User: A glutamate in a loop of the target, a DUF6948 domain-containing protein, pairs with an arginine of this nanobody. What surrounds it?

Target: MTIIDDLKKTINDLQEVINEKKDENNLEQYEYVIVRTYSSGVFAGYLISNENREITLKQARRIWYWAGAASLSQLAMEGTSKPEECKFPCPVDKIVLSLGSNDAEIISVTKKAKKSIEEVKEWKA

Starting nanobody: EVQLVESGGGVVQPGGSLRLSCVASRITISGHAMAWYRQTPGNQRDWLATIDSEGDASYADSVKGRFTVSRDNAKNTVYLQMNSLRPEDTALYYCRDLRHHYWGQGTLVTVSS

Predicted complex (target, then binder):
């Protein structure tokens, strides 16, 4: 009885960890955003959390340089008209942006703009 | 204090329908993605549906075709229309703000024959 109870608790704890990782990797549930930070740059990705002065993104692409949009607002609403001039490195699986005392902008991205951003080819040195 | 308040839960027979509402206060949700989850005792919350700021929706396979999420930004409200309800849909239903990850307190839906 006690040993069985301990095993059941362990199995339940493991399943909760597995389910949390599956939920975090189920990106369909999360909002796709552009984040502009004060000192860490600009990223496009899925907003996993925004708490404790940290923003966590998954499948995040750094927007090192963009063209074909007048601003990040236009990029977020319409995407880019010049994808081959943009410099977006390969996506990273996860990034945590630590804000400290600084501010960040989190900009909603339209479905059209998301497709445009995702279709920009990986920029390599 | 930001609050998300769900309502519209109740007892319904299998095959029935319910419409849930989630009213936000002290935040404006018009620019936010919003989501619905449900939870049975002893289990984690399961994602059901997300509606983005444009009104586009995505659904978990378990509810696709039966549930519809919608929003009325003028009323600062998100809805979940639940049709063809089954006993396994019995749960506490929560809405969630995906910009700042606020949760509501939940509304109980019981589907019993």
């Amino acid at each position: 009885m006690t040993i069985i109870d301990d095993l059941k608790k362990t199995i339940n704890d493991l399943q909760e960890v597995i389910n949390e990782k599956k939920d975090e990797n189920n990106l369909e549930q999360y909002e796709y955003v552009i984040v502009r930070t004060y000192s860490s740059g600009v990223f496009a990705g899925y907003l996993i959390s925004n708490e404790n002065r940290e923003i966590t993104l998954k499948q995040a692409r750094r927007i090192w340089y963009w063209a074909g949009a007048a601003s990040l607002s236009q990029l977020a609403m319409e995407g880019t008209s010049k994808p081959e001039e943009c410099k977006f490195p390969c996506p990273v699986d996860k990034i945590v942006l630590s804000l400290g005392s600084n501010d960040a902008e989190i900009i909603s991205v339209t479905k059209k703009a998301k497709k445009s951003i995702e279709e920009v080819k990986e920029w390599k040195a | 204090e930001v609050q998300l308040v769900e309502s519209g839960g109740g007892v319904v027979q299998p095959g029935g329908s319910l419409r849930l509402s989630c009213v936000a206060s002290r935040i404006t949700i018009s620019g936010h993605a919003m989501a619905w989850y449900r939870q049975t005792p002893g289990n984690q919350r399961d994602w059901l549906a997300t509606i983005d700021s444009e009104g586009d929706a995505s659904y978990a396979d378990s509810v696709k075709g039966r549930f519809t999420v919608s929003r009325d930004n003028a009323k600062n409200t998100v809805y979940l229309q639940m049709n063809s309800l089954r006993p396994e849909d019995t749960a506490l239903y929560y809405c969630r703000d995906l910009r700042h990850h606020y949760w509501g307190q939940g509304t109980l839906v019981t589907v019993s024959s």

Advisor: Numbered sequentially along each chain, that pair is target Glu31 and binder Arg99, in CDR3. Nearby, the binder's framework and CDR2 meet target Glu28 and Gln29, CDR1 reaches Ser108, and CDR3 lies along the strand holding Ile48. All structures and binding changes here are computed from modelled interfaces, not measured.

User: Is binding better after the binder substitutions G31N and R99Y?

Advisor: No, it's predicted to be worse. Tyr99 still rests against target Ile106 but lacks arginine's salt bridge to Glu31 and its hydrogen bonds. Binder Asn31 loses glycine's backbone hydrogen bond to target Ser108. Either substitution could be responsible.

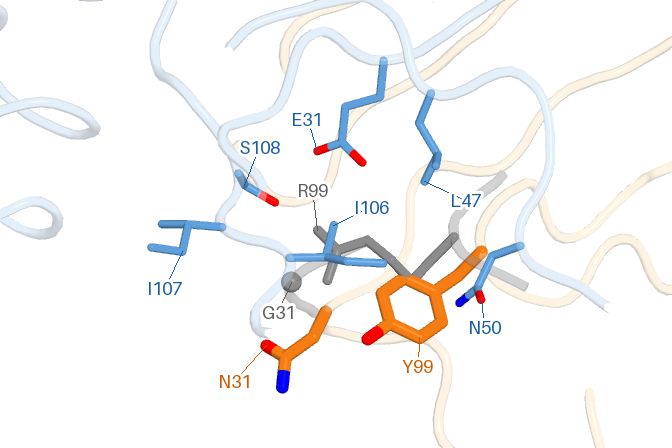
G31N and R99Y near target Glu31, Ile106 and Ser108, with old side chains gray, new ones orange and target residues blue. Only one of the repeated predictions is pictured each time, with dashes for its possible hydrogen bonds; the text counts only contacts that most of the models share.

User: What is the net effect of L98N with H100N?

Advisor: Essentially none is predicted. In CDR3, Asn98 adds a hydrogen bond to the backbone of target Gln29, while Asn100 only grazes target Asn50, as histidine does. The new bond may merely replace one with water.

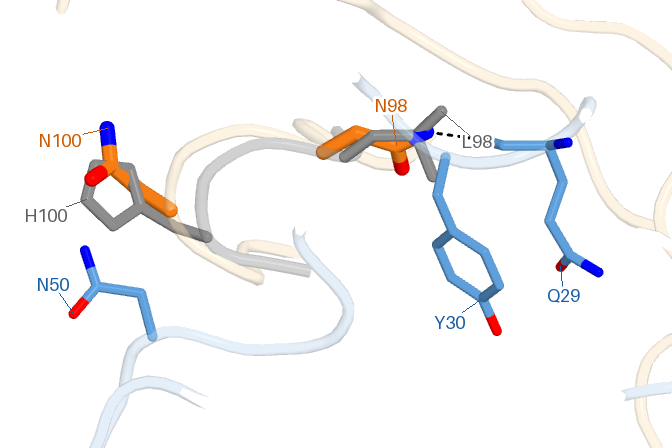
L98N and H100N beside target Gln29, Tyr30 and Asn50.

User: Is the binder improved by A33L and S58N?

Advisor: It appears not; predicted binding worsens greatly, with no reliable bound structure. Beforehand, CDR1's Ala33 sits against target Glu31 and CDR2's Ser58 bonds to the backbone of target Glu28. Leucine may be too large for alanine's space, though this round doesn't isolate it.

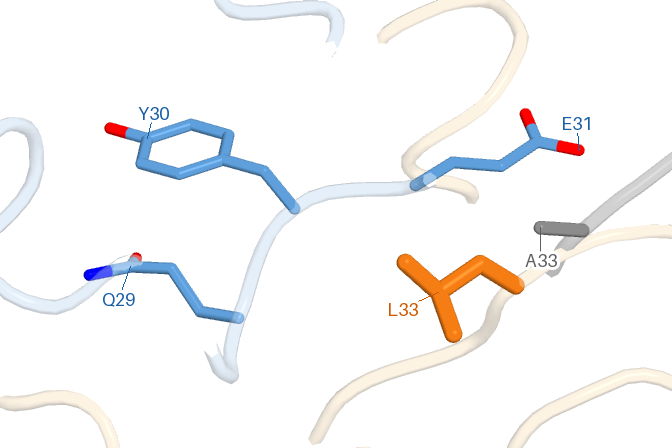
A33L beside target Gln29, Tyr30 and Glu31.

User: If we make H101M, do we lose affinity?

Advisor: No, predicted affinity rises greatly, making this the running best. CDR3's histidine bonds to the backbone of target Ile48 and contacts Ile48, Ser49 and Asn50. Methionine gives up that bond and lies along Leu47, Ile48 and Ser49. Its flexible, nonpolar chain probably suits this hydrophobic stretch better.

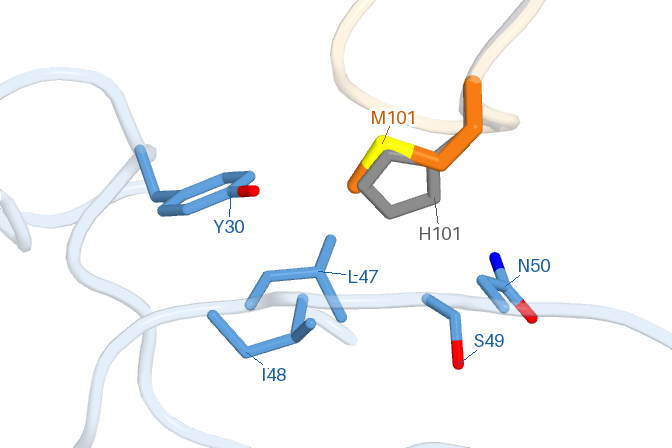
H101M against target Leu47, Ile48, Ser49 and Asn50.

User: Is binding better after L98I and R99K?

Advisor: No, it's predicted to be far worse, and the binder can't be placed reliably. Lysine keeps the charge but lacks the broad guanidinium group with which Arg99 reaches target Glu31 and Ser108. Isoleucine branches near the backbone and might disturb CDR3. Neither explanation is established.

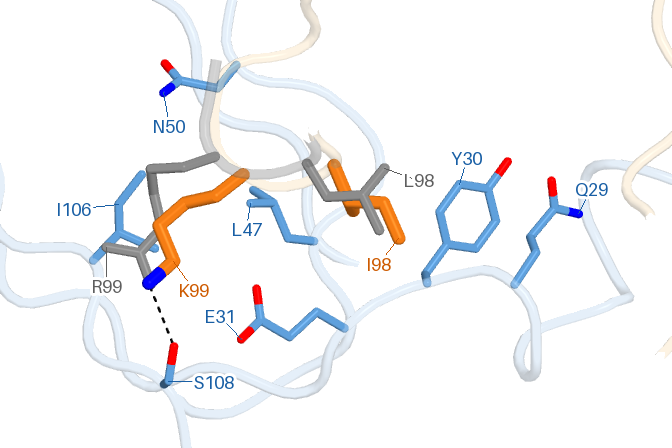
L98I and R99K near target Tyr30, Glu31 and Ser108.

User: What is the net effect of Y59L with R99Y?

Advisor: A net loss in predicted binding. Tyr99 contacts target Ile106 and bonds to its backbone, but gives up Glu31 and Ser108. CDR2 position 59 only brushes target Glu28 either way, yet could matter to the loop's shape, so the cause stays open.

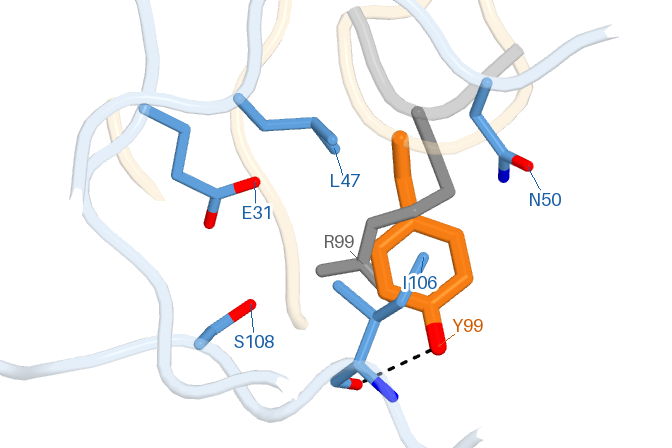
R99Y near target Glu31, Ile106 and Ser108.

User: Is the binder improved by H32I?

Advisor: It appears not; the prediction hardly changes. CDR1's His32 has no lasting target contact, and isoleucine just skims target Glu31, while binder Met101 slips off Ile48. Position 32 seems peripheral.

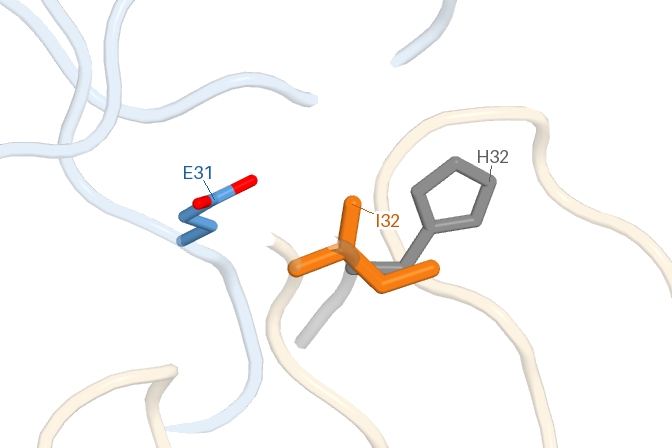
H32I beside target Glu31.

User: If we make T50G and M101L, do we lose affinity?

Advisor: Yes, predicted affinity falls sharply, leaving no dependable bound structure. Glycine removes the CDR2 hydroxyl that bonds to the backbone of target Gln29. Leucine is nonpolar, but its branched shape may not follow target Leu47 and Ile48 as methionine does. The effects can't be separated.

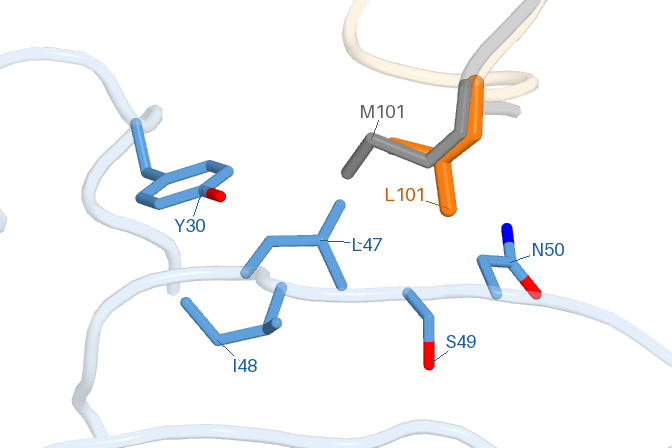
M101L, laid onto the earlier design's pose, near target Leu47, Ile48 and Ser49.

User: Is binding better after D52F and S53F?

Advisor: Better, yes, in the prediction, and both enter the running best. These CDR2 positions previously contribute little contact. Phe53 now covers target Met77, Ser108, Val109 and Thr110, Phe52 sits lightly near Glu28, Tyr30 and Glu31, and binder Glu54 gains a bond to the backbone of target Lys111. Burying more nonpolar surface plausibly explains the pair's gain.

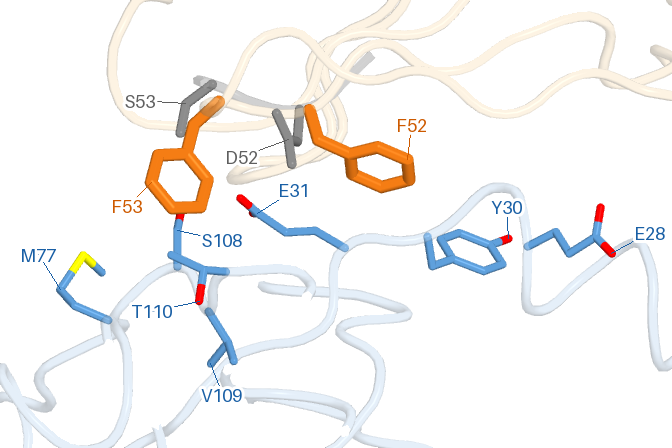
D52F and S53F near target Glu28, Met77, Val109 and Thr110.

User: What is the net effect of T50K with S58N?

Advisor: A predicted net gain, so both join the running best. Binder Lys50 trades threonine's bond to target Gln29 for a salt bridge with Glu28 and bonds to the backbones of Glu28 and Tyr30. Asn58 moves from Glu28's backbone to its side chain and to target Lys111. Binder Phe52 settles against Thr110 and Lys114, and Ala57 bonds to Lys111. Complementing Glu28's charge probably helps, though the credit is shared.

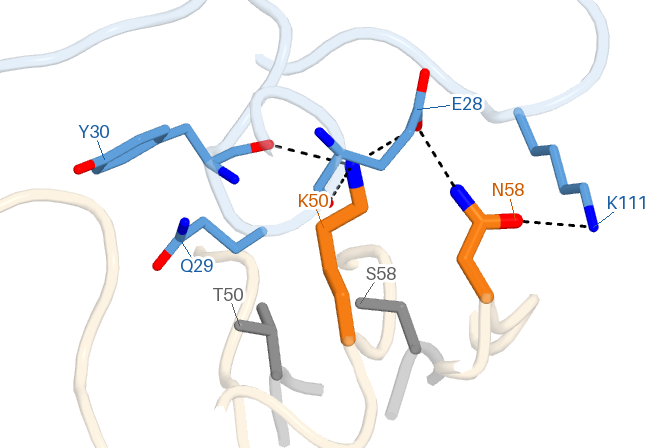
T50K and S58N near target Glu28, Tyr30 and Lys111.

User: Is the binder improved by F52Y and D56E?

Advisor: It appears not; predicted binding stays about level. Tyr52 keeps the ring against target Thr110, Lys111 and Lys114, and CDR2's Glu56 contacts Lys111 as aspartate does. Binder Asn58 loses its hydrogen bonds, suggesting they aren't essential.

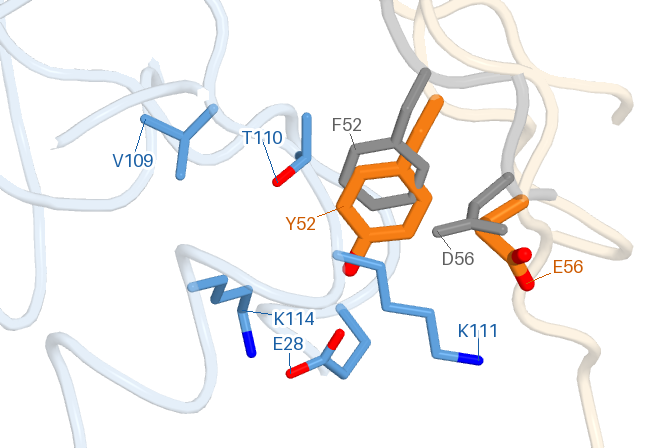
F52Y and D56E near target Thr110, Lys111 and Lys114.

User: If we make D56V and L98F, do we lose affinity?

Advisor: Yes, the predicted drop is large. Val56 still touches target Lys111 but carries no complementary charge. Phe98 extends leucine's contact from target Tyr30 to Gln29, while binder Met101 leaves Leu47 and Ile48. The larger ring may push CDR3 out of place.

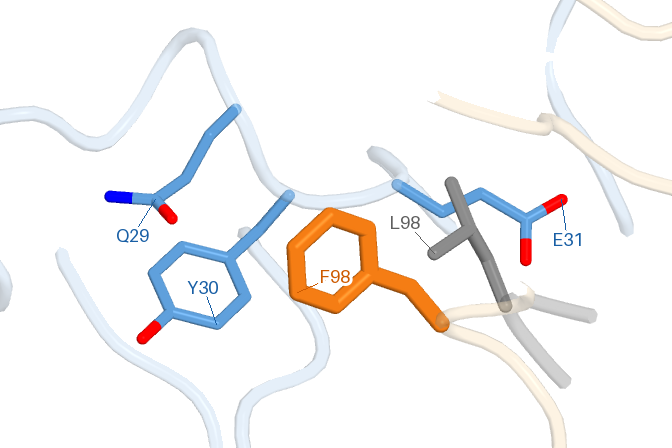
L98F near target Gln29, Tyr30 and Glu31.

User: Is binding better after K50T and M101G?

Advisor: No, it's expected to be worse. Binder Thr50 returns to target Gln29, surrendering the Glu28 salt bridge, and Gly101 has no side chain to lay on target Leu47 and Ile48. A new salt bridge from binder Asp56 to target Lys111 apparently can't compensate.

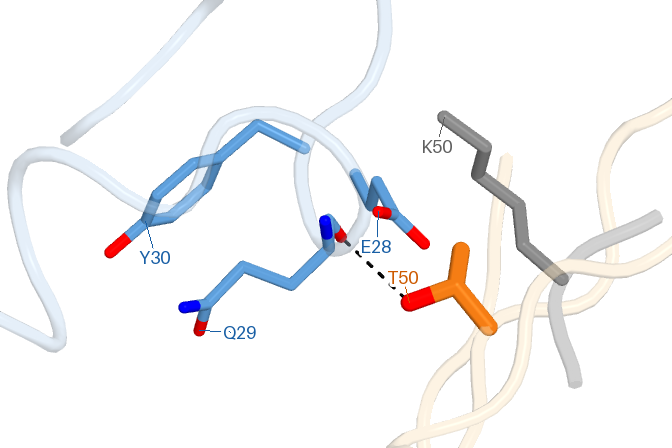
K50T beside target Glu28, Gln29 and Tyr30.

User: What is the net effect of D56E with R96H?

Advisor: Little or none is predicted. Glu56 preserves the charge and contact at target Lys111. In CDR3, His96 exchanges arginine's faint contacts with target Gln29 and Tyr30 for a hydrogen bond to Lys22, while binder Tyr37 and Lys50 lose some packing. These shifts may cancel.

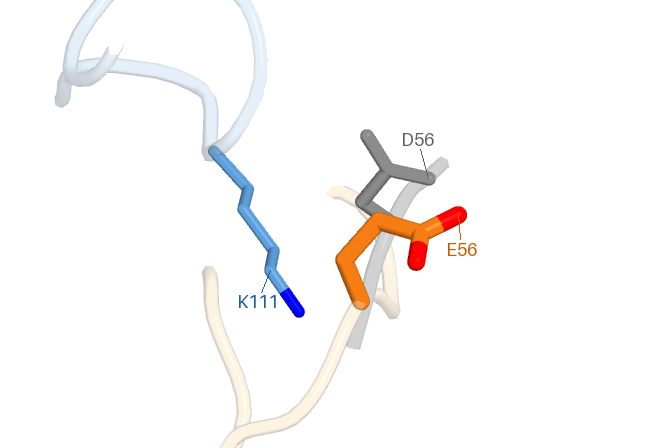
D56E beside target Lys111.

User: Is the binder improved by F52D and A57T?

Advisor: It appears not; modelled binding worsens. Asp52 abandons the ring's contacts with target Thr110, Lys111 and Lys114, and Thr57 loses alanine's backbone bond to Lys111. Binder Lys50 also loses its salt bridge, and Phe53 leaves target Met77, suggesting that CDR2's contacts depend on one another.

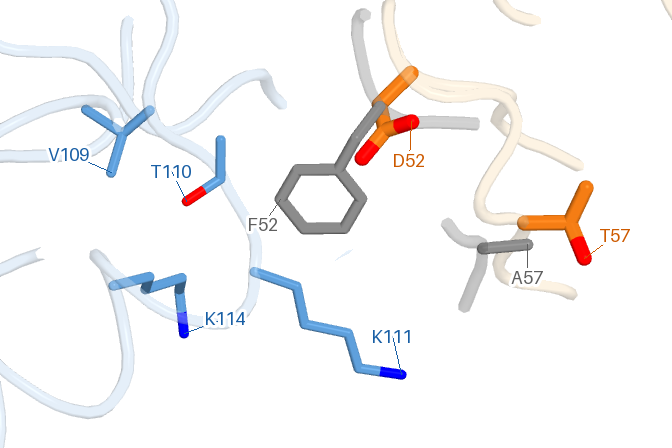
F52D and A57T near target Thr110, Lys111 and Lys114.

User: If we make N58L and R99Q, do we lose affinity?

Advisor: Yes, predicted affinity falls. Leucine's side chain can't make asparagine's hydrogen bonds to target Glu28 and Lys111, and may be ill suited to those charged neighbours. Gln99 keeps target Ile106 and Ser108 and adds Leu47, but loses the Glu31 salt bridge. Either change could contribute.

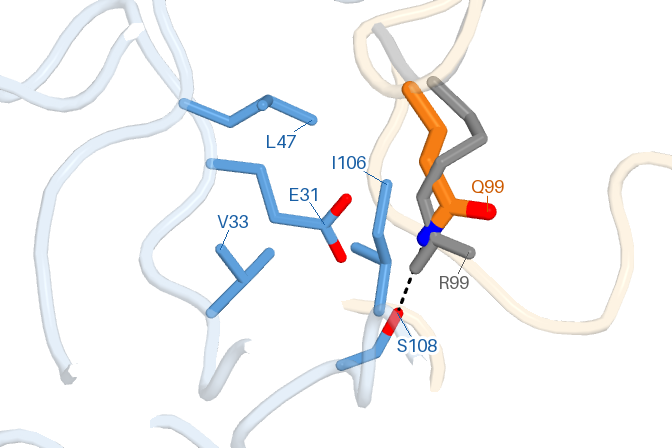
R99Q near target Glu31, Leu47, Ile106 and Ser108.

User: Is binding better after K50R and L98Y?

Advisor: No, it's predicted to be far worse, with no trustworthy bound arrangement. Arginine keeps the charge but may not fit where lysine meets target Glu28 and Tyr30. Tyr98, like phenylalanine earlier, may crowd leucine's place against Tyr30.

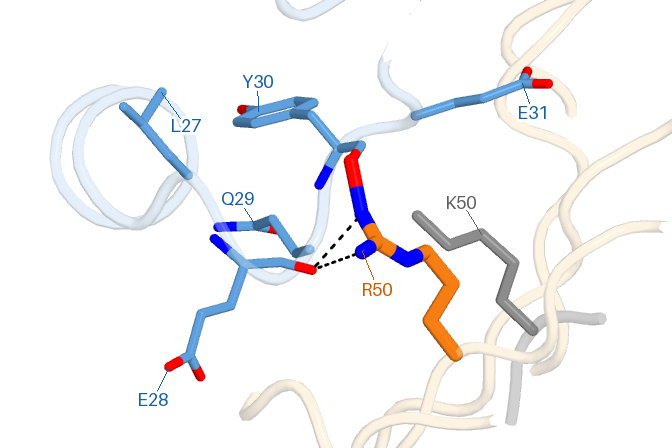
K50R near target Glu28, Gln29 and Tyr30.

User: What is the net effect of K50V with L98S?

Advisor: A large predicted loss. Binder Val50 touches target Gln29 but can't replace lysine's salt bridge or hydrogen bonds. Ser98 leaves target Tyr30 for a bond to Glu31, and framework Tyr37 loses hold of Gln29. Together they seem to loosen the grip on this segment.

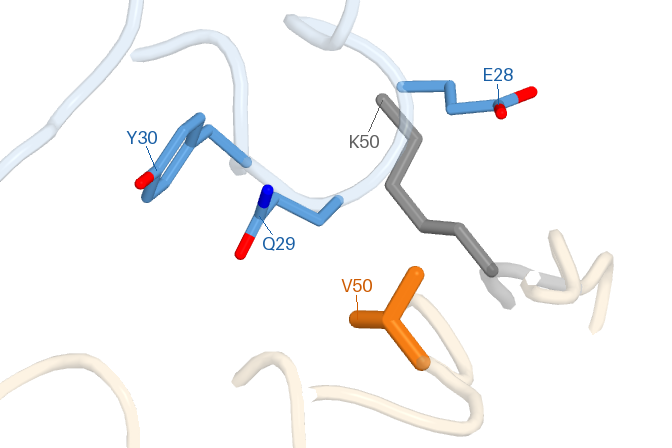
K50V beside target Glu28, Gln29 and Tyr30.

User: Is the binder improved by R99Y alone?

Advisor: It appears not; predicted binding is about the same. Tyrosine loses target Glu31 and Ser108, but stays against Ile106 and bonds to its backbone. So the salt bridge seems dispensable in this design. The earlier losses with R99Y may reflect its partner substitutions or the different CDR2 in those rounds.

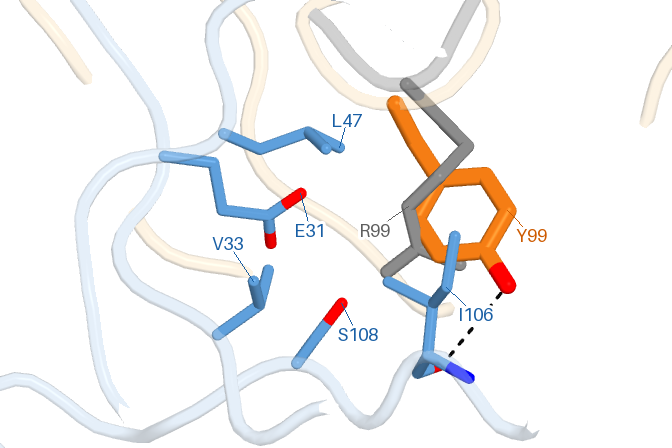
R99Y near target Glu31, Ile106 and Ser108.

User: Which design is best overall?

Advisor: The one carrying T50K, D52F, S53F, S58N and H101M. It is predicted to bind far better than the start, with a confidently modelled interface.

Final nanobody: EVQLVESGGGVVQPGGSLRLSCVASRITISGHAMAWYRQTPGNQRDWLAKIFFEGDANYADSVKGRFTVSRDNAKNTVYLQMNSLRPEDTALYYCRDLRHMYWGQGTLVTVSS

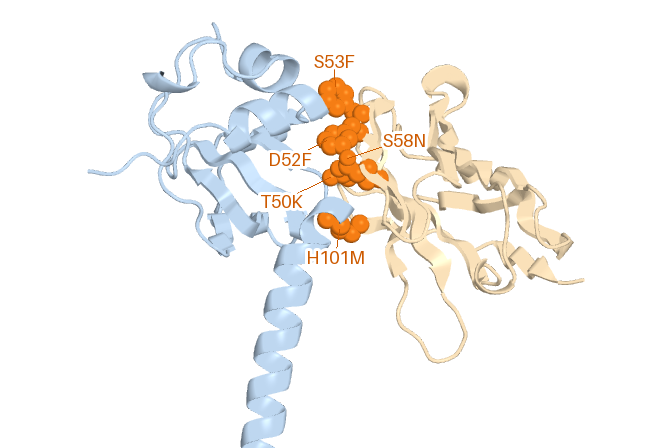
The whole final complex, with the target pale blue, the binder pale orange and side chains that differ from the start as orange spheres.

User: What does this target want from a binder?

Advisor: The predictions favor methionine at binder position 101, against target Leu47 and Ile48, the only gain traced to a single substitution. In CDR2 they favor phenylalanine at 53 over target Met77 and Val109, phenylalanine or tyrosine at 52 against Thr110 and the nearby lysines, and lysine at 50 facing Glu28. Asparagine at 58 and either acidic residue at 56 suit the area around target Lys111.

Binder position 99 takes arginine or, with this CDR2, tyrosine, both against target Ile106. The framework's Tyr37 and Trp47 hold the target's Glu28 and Gln29 region and are never varied.

The predictions argue against enlarging binder Gly31 or Ala33, putting a ring at 98, stripping the side chain from 101, or placing valine at 50 or 56, although each of these comes from a paired substitution. Even similar replacements, such as arginine at 50, lysine at 99 and leucine at 101, appear only in designs predicted to bind far worse, so matching charge or hydrophobicity should not be assumed sufficient without matching shape.